User: Which surface does this minibinder cover? The target is tRNA (5-methylaminomethyl-2-thiouridine)(34)-methyltransferase MnmD from Bacteroidales.

Target: MTKLISAITSDGSSTIYSELHGAYYHSLNGALTESKHIFVEAGYKEAIRVRGDVSILEVGFGTGLNAALTAAEASYSGIKISYMAIEKYPVTDEVIKTLNYGEMLGTEAATLWGKIIRAPWSCEVQISSLFSITKICTDFILWPAPQNRYNLIYFDAFAPDDQPEMWTQPQFLKLFNSLLEGGILVTFSSKGSVKEALRQSGFTVHRIPGPPGKRHILRACKSAT

Starting binder: STRTLEVGDKSFEMSERAYEDMLEDMALFRMEKEELVEEVGGDEEKKEELKEFYVKHEREYFKDDAGPELGEKIFEASLKQMEEEVLNQ

The predicted pose of the binder on its target:
Amino acid sequence: MTKLISAITSDGSSTIYSELHGAYYHSLNGALTESKHIFVEAGYKEAIRVRGDVSILEVGFGTGLNAALTAAEASYSGIKISYMAIEKYPVTDEVIKTLNYGEMLGTEAATLWGKIIRAPWSCEVQISSLFSITKICTDFILWPAPQNRYNLIYFDAFAPDDQPEMWTQPQFLKLFNSLLEGGILVTFSSKGSVKEALRQSGFTVHRIPGPPGKRHILRACKSAT
Amino acid sequence: STRTLEVGDKSFEMSERAYEDMLEDMALFRMEKEELVEEVGGDEEKKEELKEFYVKHEREYFKDDAGPELGEKIFEASLKQMEEEVLNQ
Repeated sequence: MTKLISAITSDGSSTIYSELHGAYYHSLNGALTESKHIFVEAGYKEAIRVRGDVSILEVGFGTGLNAALTAAEASYSGIKISYMAIEKYPVTDEVIKTLNYGEMLGTEAATLWGKIIRAPWSCEVQISSLFSITKICTDFILWPAPQNRYNLIYFDAFAPDDQPEMWTQPQFLKLFNSLLEGGILVTFSSKGSVKEALRQSGFTVHRIPGPPGKRHILRACKSAT
Repeated sequence: STRTLEVGDKSFEMSERAYEDMLEDMALFRMEKEELVEEVGGDEEKKEELKEFYVKHEREYFKDDAGPELGEKIFEASLKQMEEEVLNQ
């Protein structure tokens, strides 16, 4: 198949197949459900338990789903969010039109998603009173992450078998150094090799429950006590 | 130094790191087992499918945690214990 293909996942939300990586952008088991569980529940809500304003780095902007769900959470939490998103291959407007997130997300999150997708790249854009995003089109491997900047990292590259160069100790060390003390990283993979690469970079790493009945995920912490 | 993990009638020695990983994963699988029993509700085909899923993931994680040889032995003990608990045939 030489074209981008949208597909419906088990919770009714859509995703996109990438021919470049031979993989879907989101799990076929439920793109919306998994994004909420992994990044919002296990990541964002954990990160805000001990602080006010939050600085987030997303590696793998993709369809913008994680950013939109997180922006919607700012309205409920009252927490100001500064969001940085890295993407090497931005999804085109034509492909974005094939996604059903306008219908699946509910009115507030769908409105935020639309604003996030339309936001220009390479500049900070205020999406709501509590949420700003900067989208950067760059190769994460070559990108020099700032030091001690982020409270939370969403690591949402394609799976280790599909994009192994992203899941290495040097890349995780770069991410470790970009986190503030007490910062966390969440990702969908629970592979032993990923867990070990994270530990070798200085993280304390835990396998924690994933979406109901199907998978586990990793949460990694800087300077765990 | 080493820690001892007990599964059923068997004991396994491993590093502190492997022990903590095994305990964490076993706790996760216990929670999922309880959900699977409730969800299956007596449907023998669904019960078998969910058992196969649970066993596949448990085996992979134990081998990741304790290595391919020791992890496999722990998996075998864990499977035997699970079969005894649910009186599985």

Expert: It covers a largely basic patch near the target's C-terminus: a helix bearing Lys195, Glu196 and Arg199, a strand bearing Arg207, and a loop from Pro209 to His216. Binder helices 1 and 2 meet it with mostly acidic side chains, plus packing groups such as Leu28 and Tyr61. The binder has 89 residues, so higher numbers always belong to the target. Structures and binding outcomes alike come from computation rather than measurement.

User: What happens with p.Asp21Glu, p.Asp25Tyr and p.Met31Gln?

Expert: Computed binding goes down, so the starting design remains the baseline. Asp21 forms salt bridges with target Lys195 and Arg199, Asp25 pairs with Arg207, and Met31 grazes Pro209. The variant cannot be placed reliably, and no single substitution can be blamed.

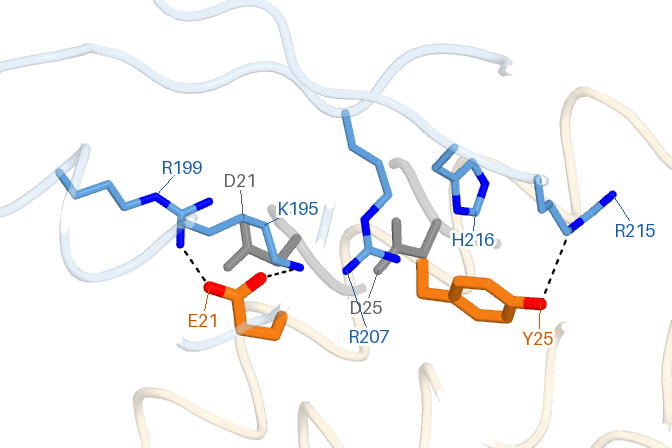
Binder p.Asp21Glu and p.Asp25Tyr, old side chains gray and new ones orange, with target residues including Lys195, Arg199 and Arg207 in blue. These views use one predicted model apiece and draw its polar contacts as dashes; the description keeps to bonds found in a majority of the models.

User: And p.Asp25Leu alone?

Expert: This is a predicted gain and becomes the baseline. In helix 1, leucine trades a salt bridge with target Arg207 for packing against it, plausibly using arginine's hydrocarbon stem. Target Lys195 switches partners from Glu24 to Asp65, while Tyr61 exchanges its hydrogen bonds to Ser190 and His216 for one to the His216 backbone.

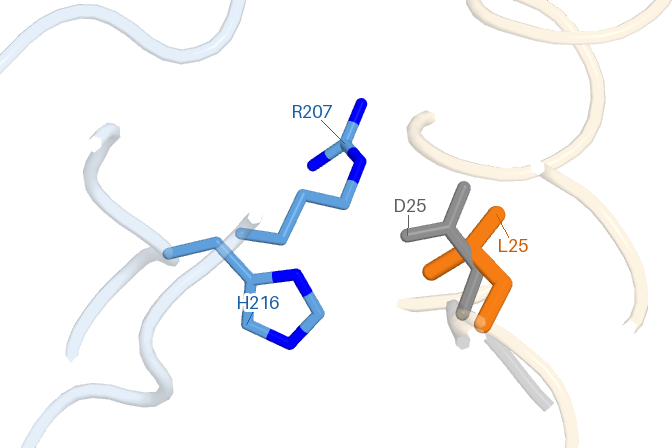
Binder p.Asp25Leu with target Arg207 and His216.

User: What about p.Leu23Glu with p.Glu34Arg?

Expert: The design comes out far behind in the prediction. Neither helix 1 position holds a steady contact beforehand, and the variant's placement is uncertain, so contacts do not explain it.

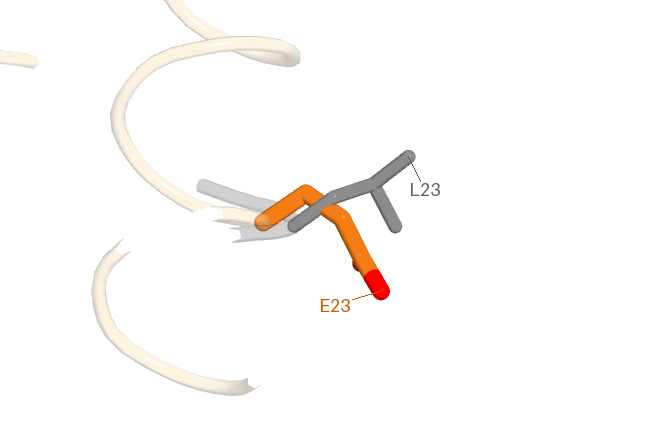
Binder p.Leu23Glu, with no target residue near enough to draw.

User: How do p.Leu28Tyr, p.Leu36Tyr and p.Phe53Thr fare?

Expert: They give a large predicted loss, with no dependable binding mode. In the baseline, Leu28 nestles against target Arg207, Pro209 and His216, Phe53 rests on Gly213, and Leu36 has no lasting contact. Tyrosine might crowd position 28, or threonine might offer too little surface at 53.

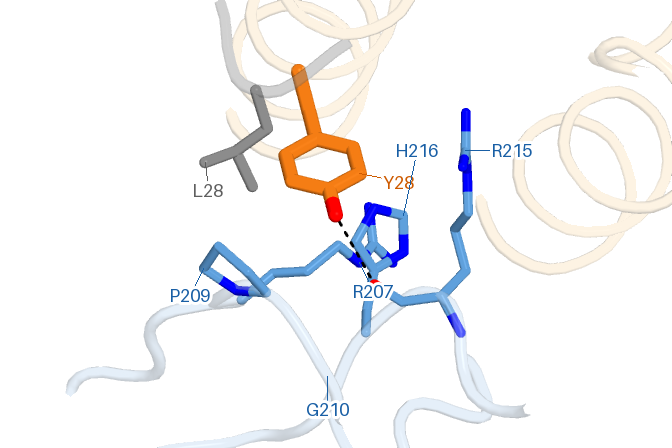
Binder p.Leu28Tyr among target residues including Arg207, Pro209 and His216.

User: What do p.Arg17Glu and p.Asp65Trp do?

Expert: They are expected to reduce affinity sharply. Arg17 pairs with target Glu196, despite lying near the like-charged Arg199, and Asp65 bridges Lys195 and Arg207. The new contacts are uncertain, but reversing one charge and removing the other probably disrupts these pairings.

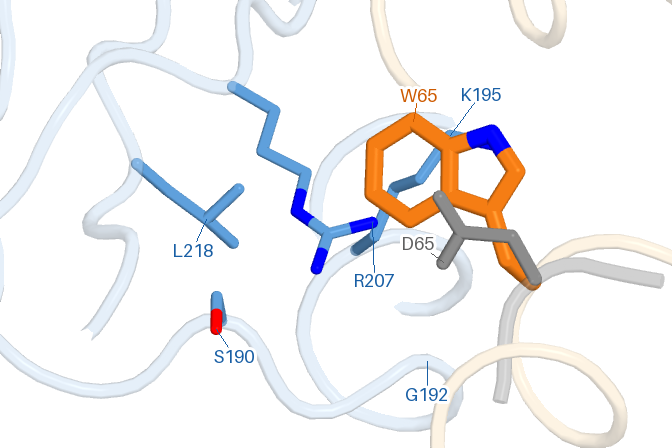
Binder p.Asp65Trp with target residues including Gly192, Lys195 and Arg207.

User: And p.Arg17Trp, p.Glu24Lys and p.Asp64Tyr?

Expert: The predicted effect is strongly negative, leaving no trustworthy placement. Besides the Arg17 salt bridge, this puts at risk the hydrogen bonds from Glu24 to target His206 and the Arg207 backbone, and from Asp64 to the Gly192 backbone. The basic patch may also repel lysine.

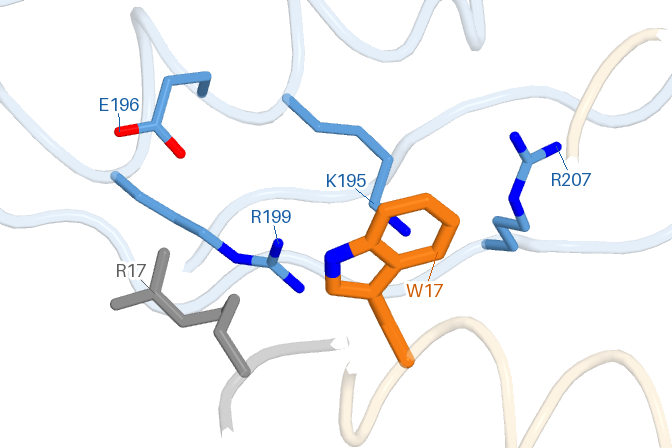
Binder p.Arg17Trp overlaid on the earlier pose, with target Lys195, Glu196, Arg199 and Arg207.

User: What about just p.Leu28Ser?

Expert: Computed binding goes down steeply, and the binder no longer docks convincingly. Small, polar serine presumably cannot replace leucine's packing against target Arg207, Pro209 and His216. Here the effect belongs to one position.

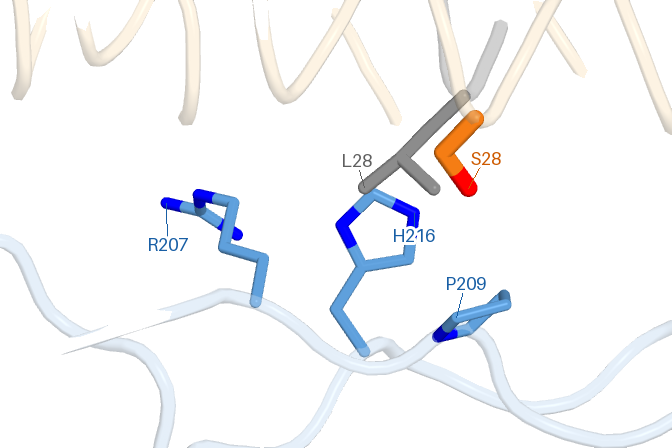
Binder p.Leu28Ser overlaid on the earlier pose, with target Arg207, Pro209 and His216.

User: How about p.Thr2Ile, p.Glu39Gln and p.Lys73Arg?

Expert: This design comes out ahead in the prediction, and all three join the baseline. Gln39 in helix 1 brushes target Pro212, where glutamate has no steady contact. Positions 2 and 73, in strand 1 and helix 3, stay off the interface. So faint a touch hardly explains the result.

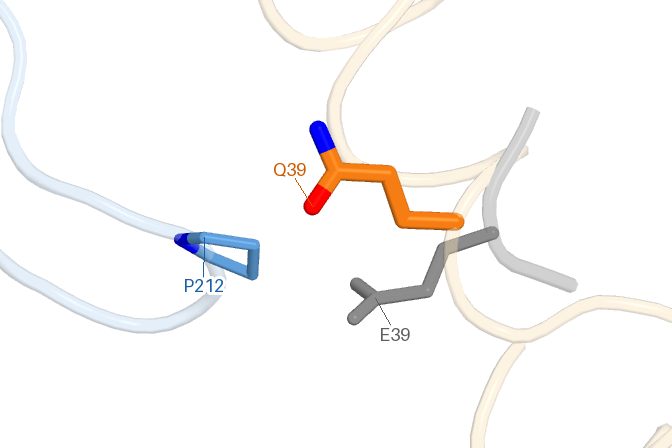
Binder p.Glu39Gln near target Pro212, with the old binder overlaid on the new pose.

User: What follows from p.Met31Ser, p.Tyr54Leu and p.Lys80Glu?

Expert: A large predicted loss follows, with the docking unresolved. In the baseline, Met31 leans on target Pro209, Tyr54 hydrogen-bonds to the Gly213 backbone, and Lys80 has no stable contact. Serine offers less packing surface and leucine lacks the hydroxyl, but this design cannot separate their effects.

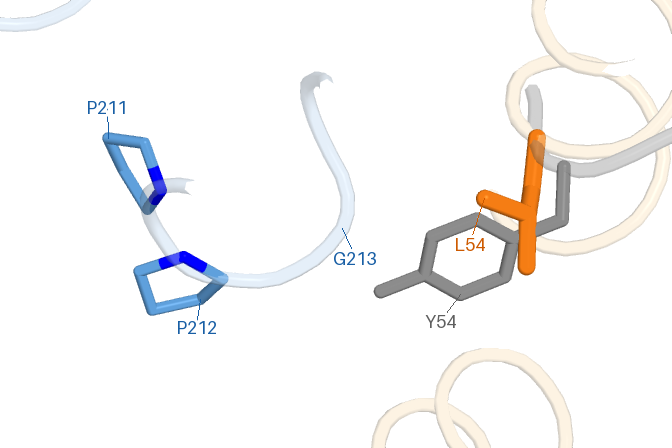
Binder p.Tyr54Leu with target Pro211, Pro212 and Gly213.

User: And p.Leu23Glu, p.Tyr54Leu and p.Pro68Glu?

Expert: These are expected to reduce affinity greatly. The hydrogen bond from position 54 to target Gly213 disappears, as does Phe53's packing against Lys214. Positions 23 and 68 lack steady contacts before and after, so any contribution from them is probably indirect.

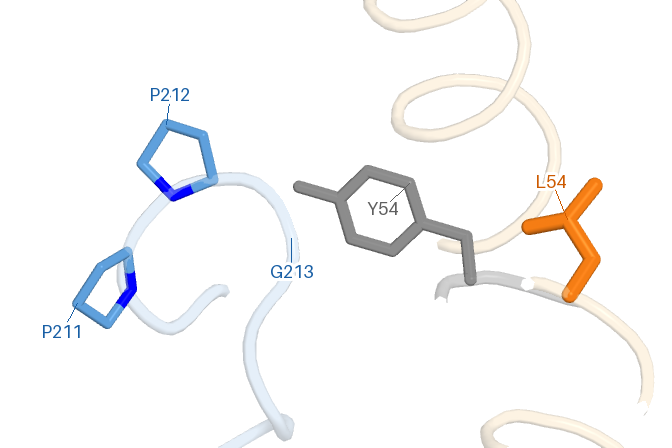
Target Pro211, Pro212 and Gly213 beside binder p.Tyr54Leu.

User: What about p.Arg17Leu, p.Leu28Met and p.Leu36Ile?

Expert: The prediction puts this design far behind, without a reliable bound arrangement. Leucine cannot keep Arg17's salt bridge to target Glu196. The other substitutions stay hydrophobic but reshape the Leu28 contact and Leu36, which now rests on Pro212. Any of them could matter.

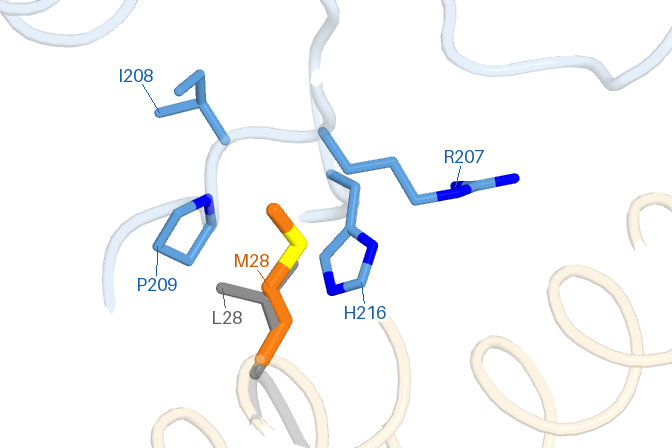
Binder p.Leu28Met overlaid on the earlier pose, with target Arg207, Ile208, Pro209 and His216.

User: What does p.Gly41Lys do?

Expert: Its predicted effect is strongly negative, and the binder's position becomes uncertain. Gly41 lies in a binder loop with no steady target contact. Perhaps that loop needs backbone angles that glycine adopts most easily.

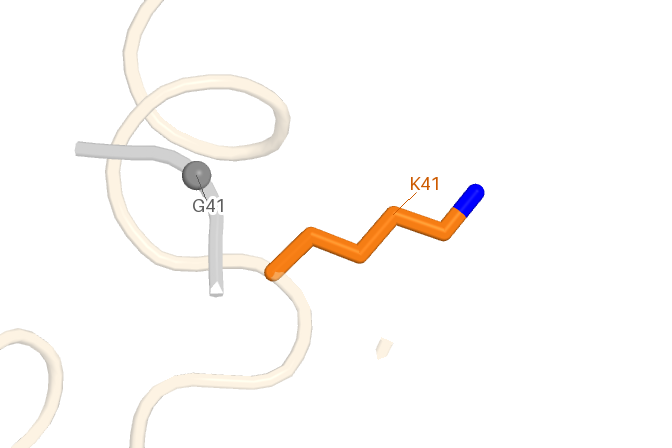
Binder p.Gly41Lys overlaid on the earlier pose, with no target residue in drawing range.

User: And p.Glu38Lys with p.Tyr54Leu?

Expert: The pair is expected to enhance affinity, and both enter the baseline. Leu54 gives up the hydrogen bond to target Gly213, position 38 stays out of steady contact, and Glu32 gains packing against Pro209. Neither substitution can take sole credit, but that hydrogen bond appears dispensable here. The earlier losses involving Leu54 may therefore stem from its companions.

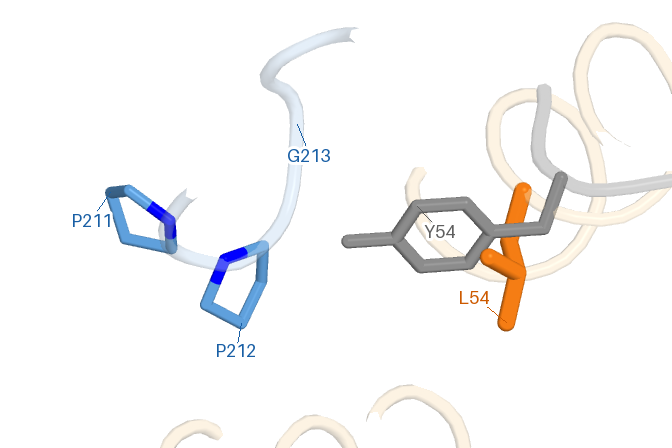
Binder p.Tyr54Leu alongside target Pro211, Pro212 and Gly213.

User: How does p.Lys63Ile fare?

Expert: Computed binding goes down markedly. Neither side chain at this helix 2 position holds a target contact, yet the interface shifts. Glu24 gains contact with target His206 and Tyr61 with Ser190, while Glu32 loses Pro209 and His216, and Leu50 loses Pro212. The looser hold on the loop may matter, though its cause is unclear.

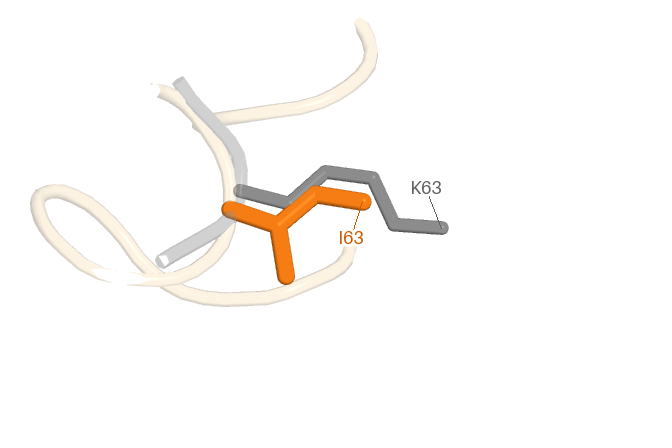
Binder p.Lys63Ile, the old binder overlaid on the new pose, with no target residue close enough to show.

User: What about p.Leu23Glu, p.Gly41Lys and p.Val55Lys?

Expert: That is a large predicted loss. None steadily touches the target in either form, but Glu32, Leu50 and His57 lose their packing against Pro209, Pro212 and Arg215, respectively. The glycine substitution may suffice, given its result alone. Every design with Glu23 also falls behind, possibly through disturbed folding, though it is never isolated.

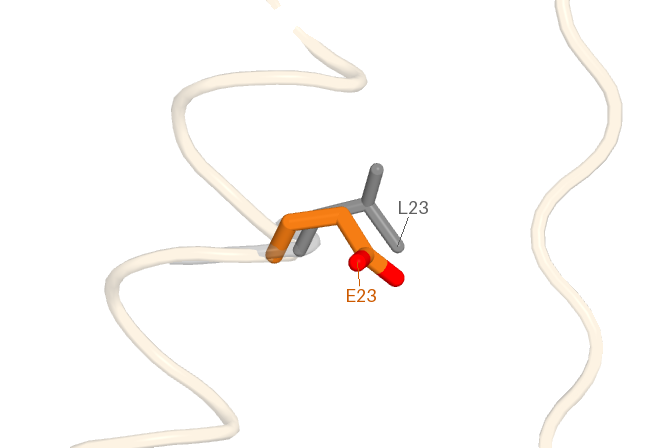
Binder p.Leu23Glu, with no target residue within drawing distance.

User: And p.Val40Ala with p.Phe53Ile?

Expert: This comes out far behind in the prediction. Phe53 in helix 2 spans target Gly213, Lys214 and Arg215, whereas isoleucine reaches only Gly213. Leu50 loses Pro212 and Glu58 its hydrogen bond to His216, although Phe29 gains packing against His216. The broad ring probably covers this loop better, but position 40, off the interface, could contribute indirectly.

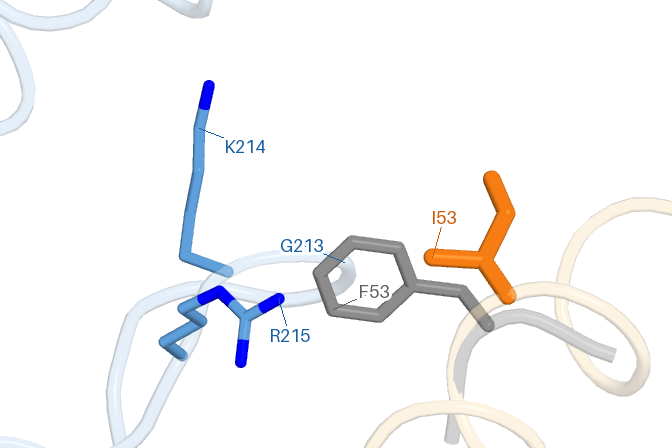
Binder p.Phe53Ile with target Gly213, Lys214 and Arg215.

User: Which design is best overall?

Expert: The one carrying p.Thr2Ile, p.Asp25Leu, p.Glu38Lys, p.Glu39Gln, p.Tyr54Leu and p.Lys73Arg. It shows a large predicted gain over the start, with a confidently modelled interface.

Final binder: SIRTLEVGDKSFEMSERAYEDMLELMALFRMEKEELVKQVGGDEEKKEELKEFLVKHEREYFKDDAGPELGERIFEASLKQMEEEVLNQ

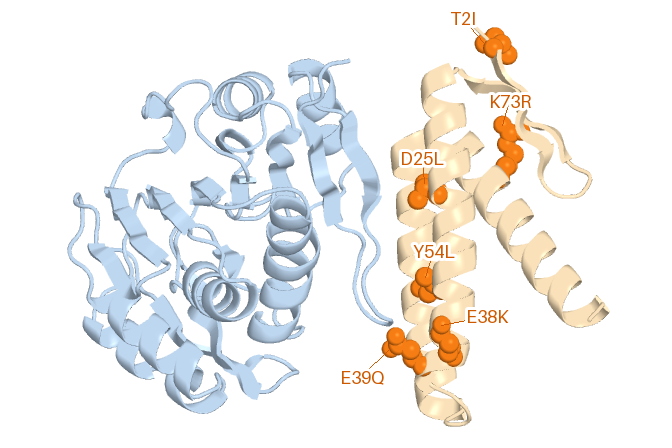
The whole final complex, target pale blue and binder pale orange, with side chains that differ from the start as orange spheres.

User: So what does this target want from a binder?

Expert: The predictions favor matched charges around a nonpolar center. Acidic Asp21 and Asp65 meet target Lys195, Arg199 and Arg207, basic Arg17 meets Glu196, and Glu24 and Asp64 hydrogen-bond to the target backbone, though none is varied alone. The clearest preferences are leucine over aspartate at 25, against Arg207, and leucine over serine at 28, against Arg207, Pro209 and His216. Aromatic Phe53 and Tyr61 cover the target loop, supported by Met31, Glu32, Glu35, Leu50, His57 and Glu58.

The predictions disfavor a small polar residue at 28 and, less certainly, removing those paired charges or the ring at 53. They also favor keeping Gly41 and Lys63, and possibly Leu23, even though none steadily touches the target.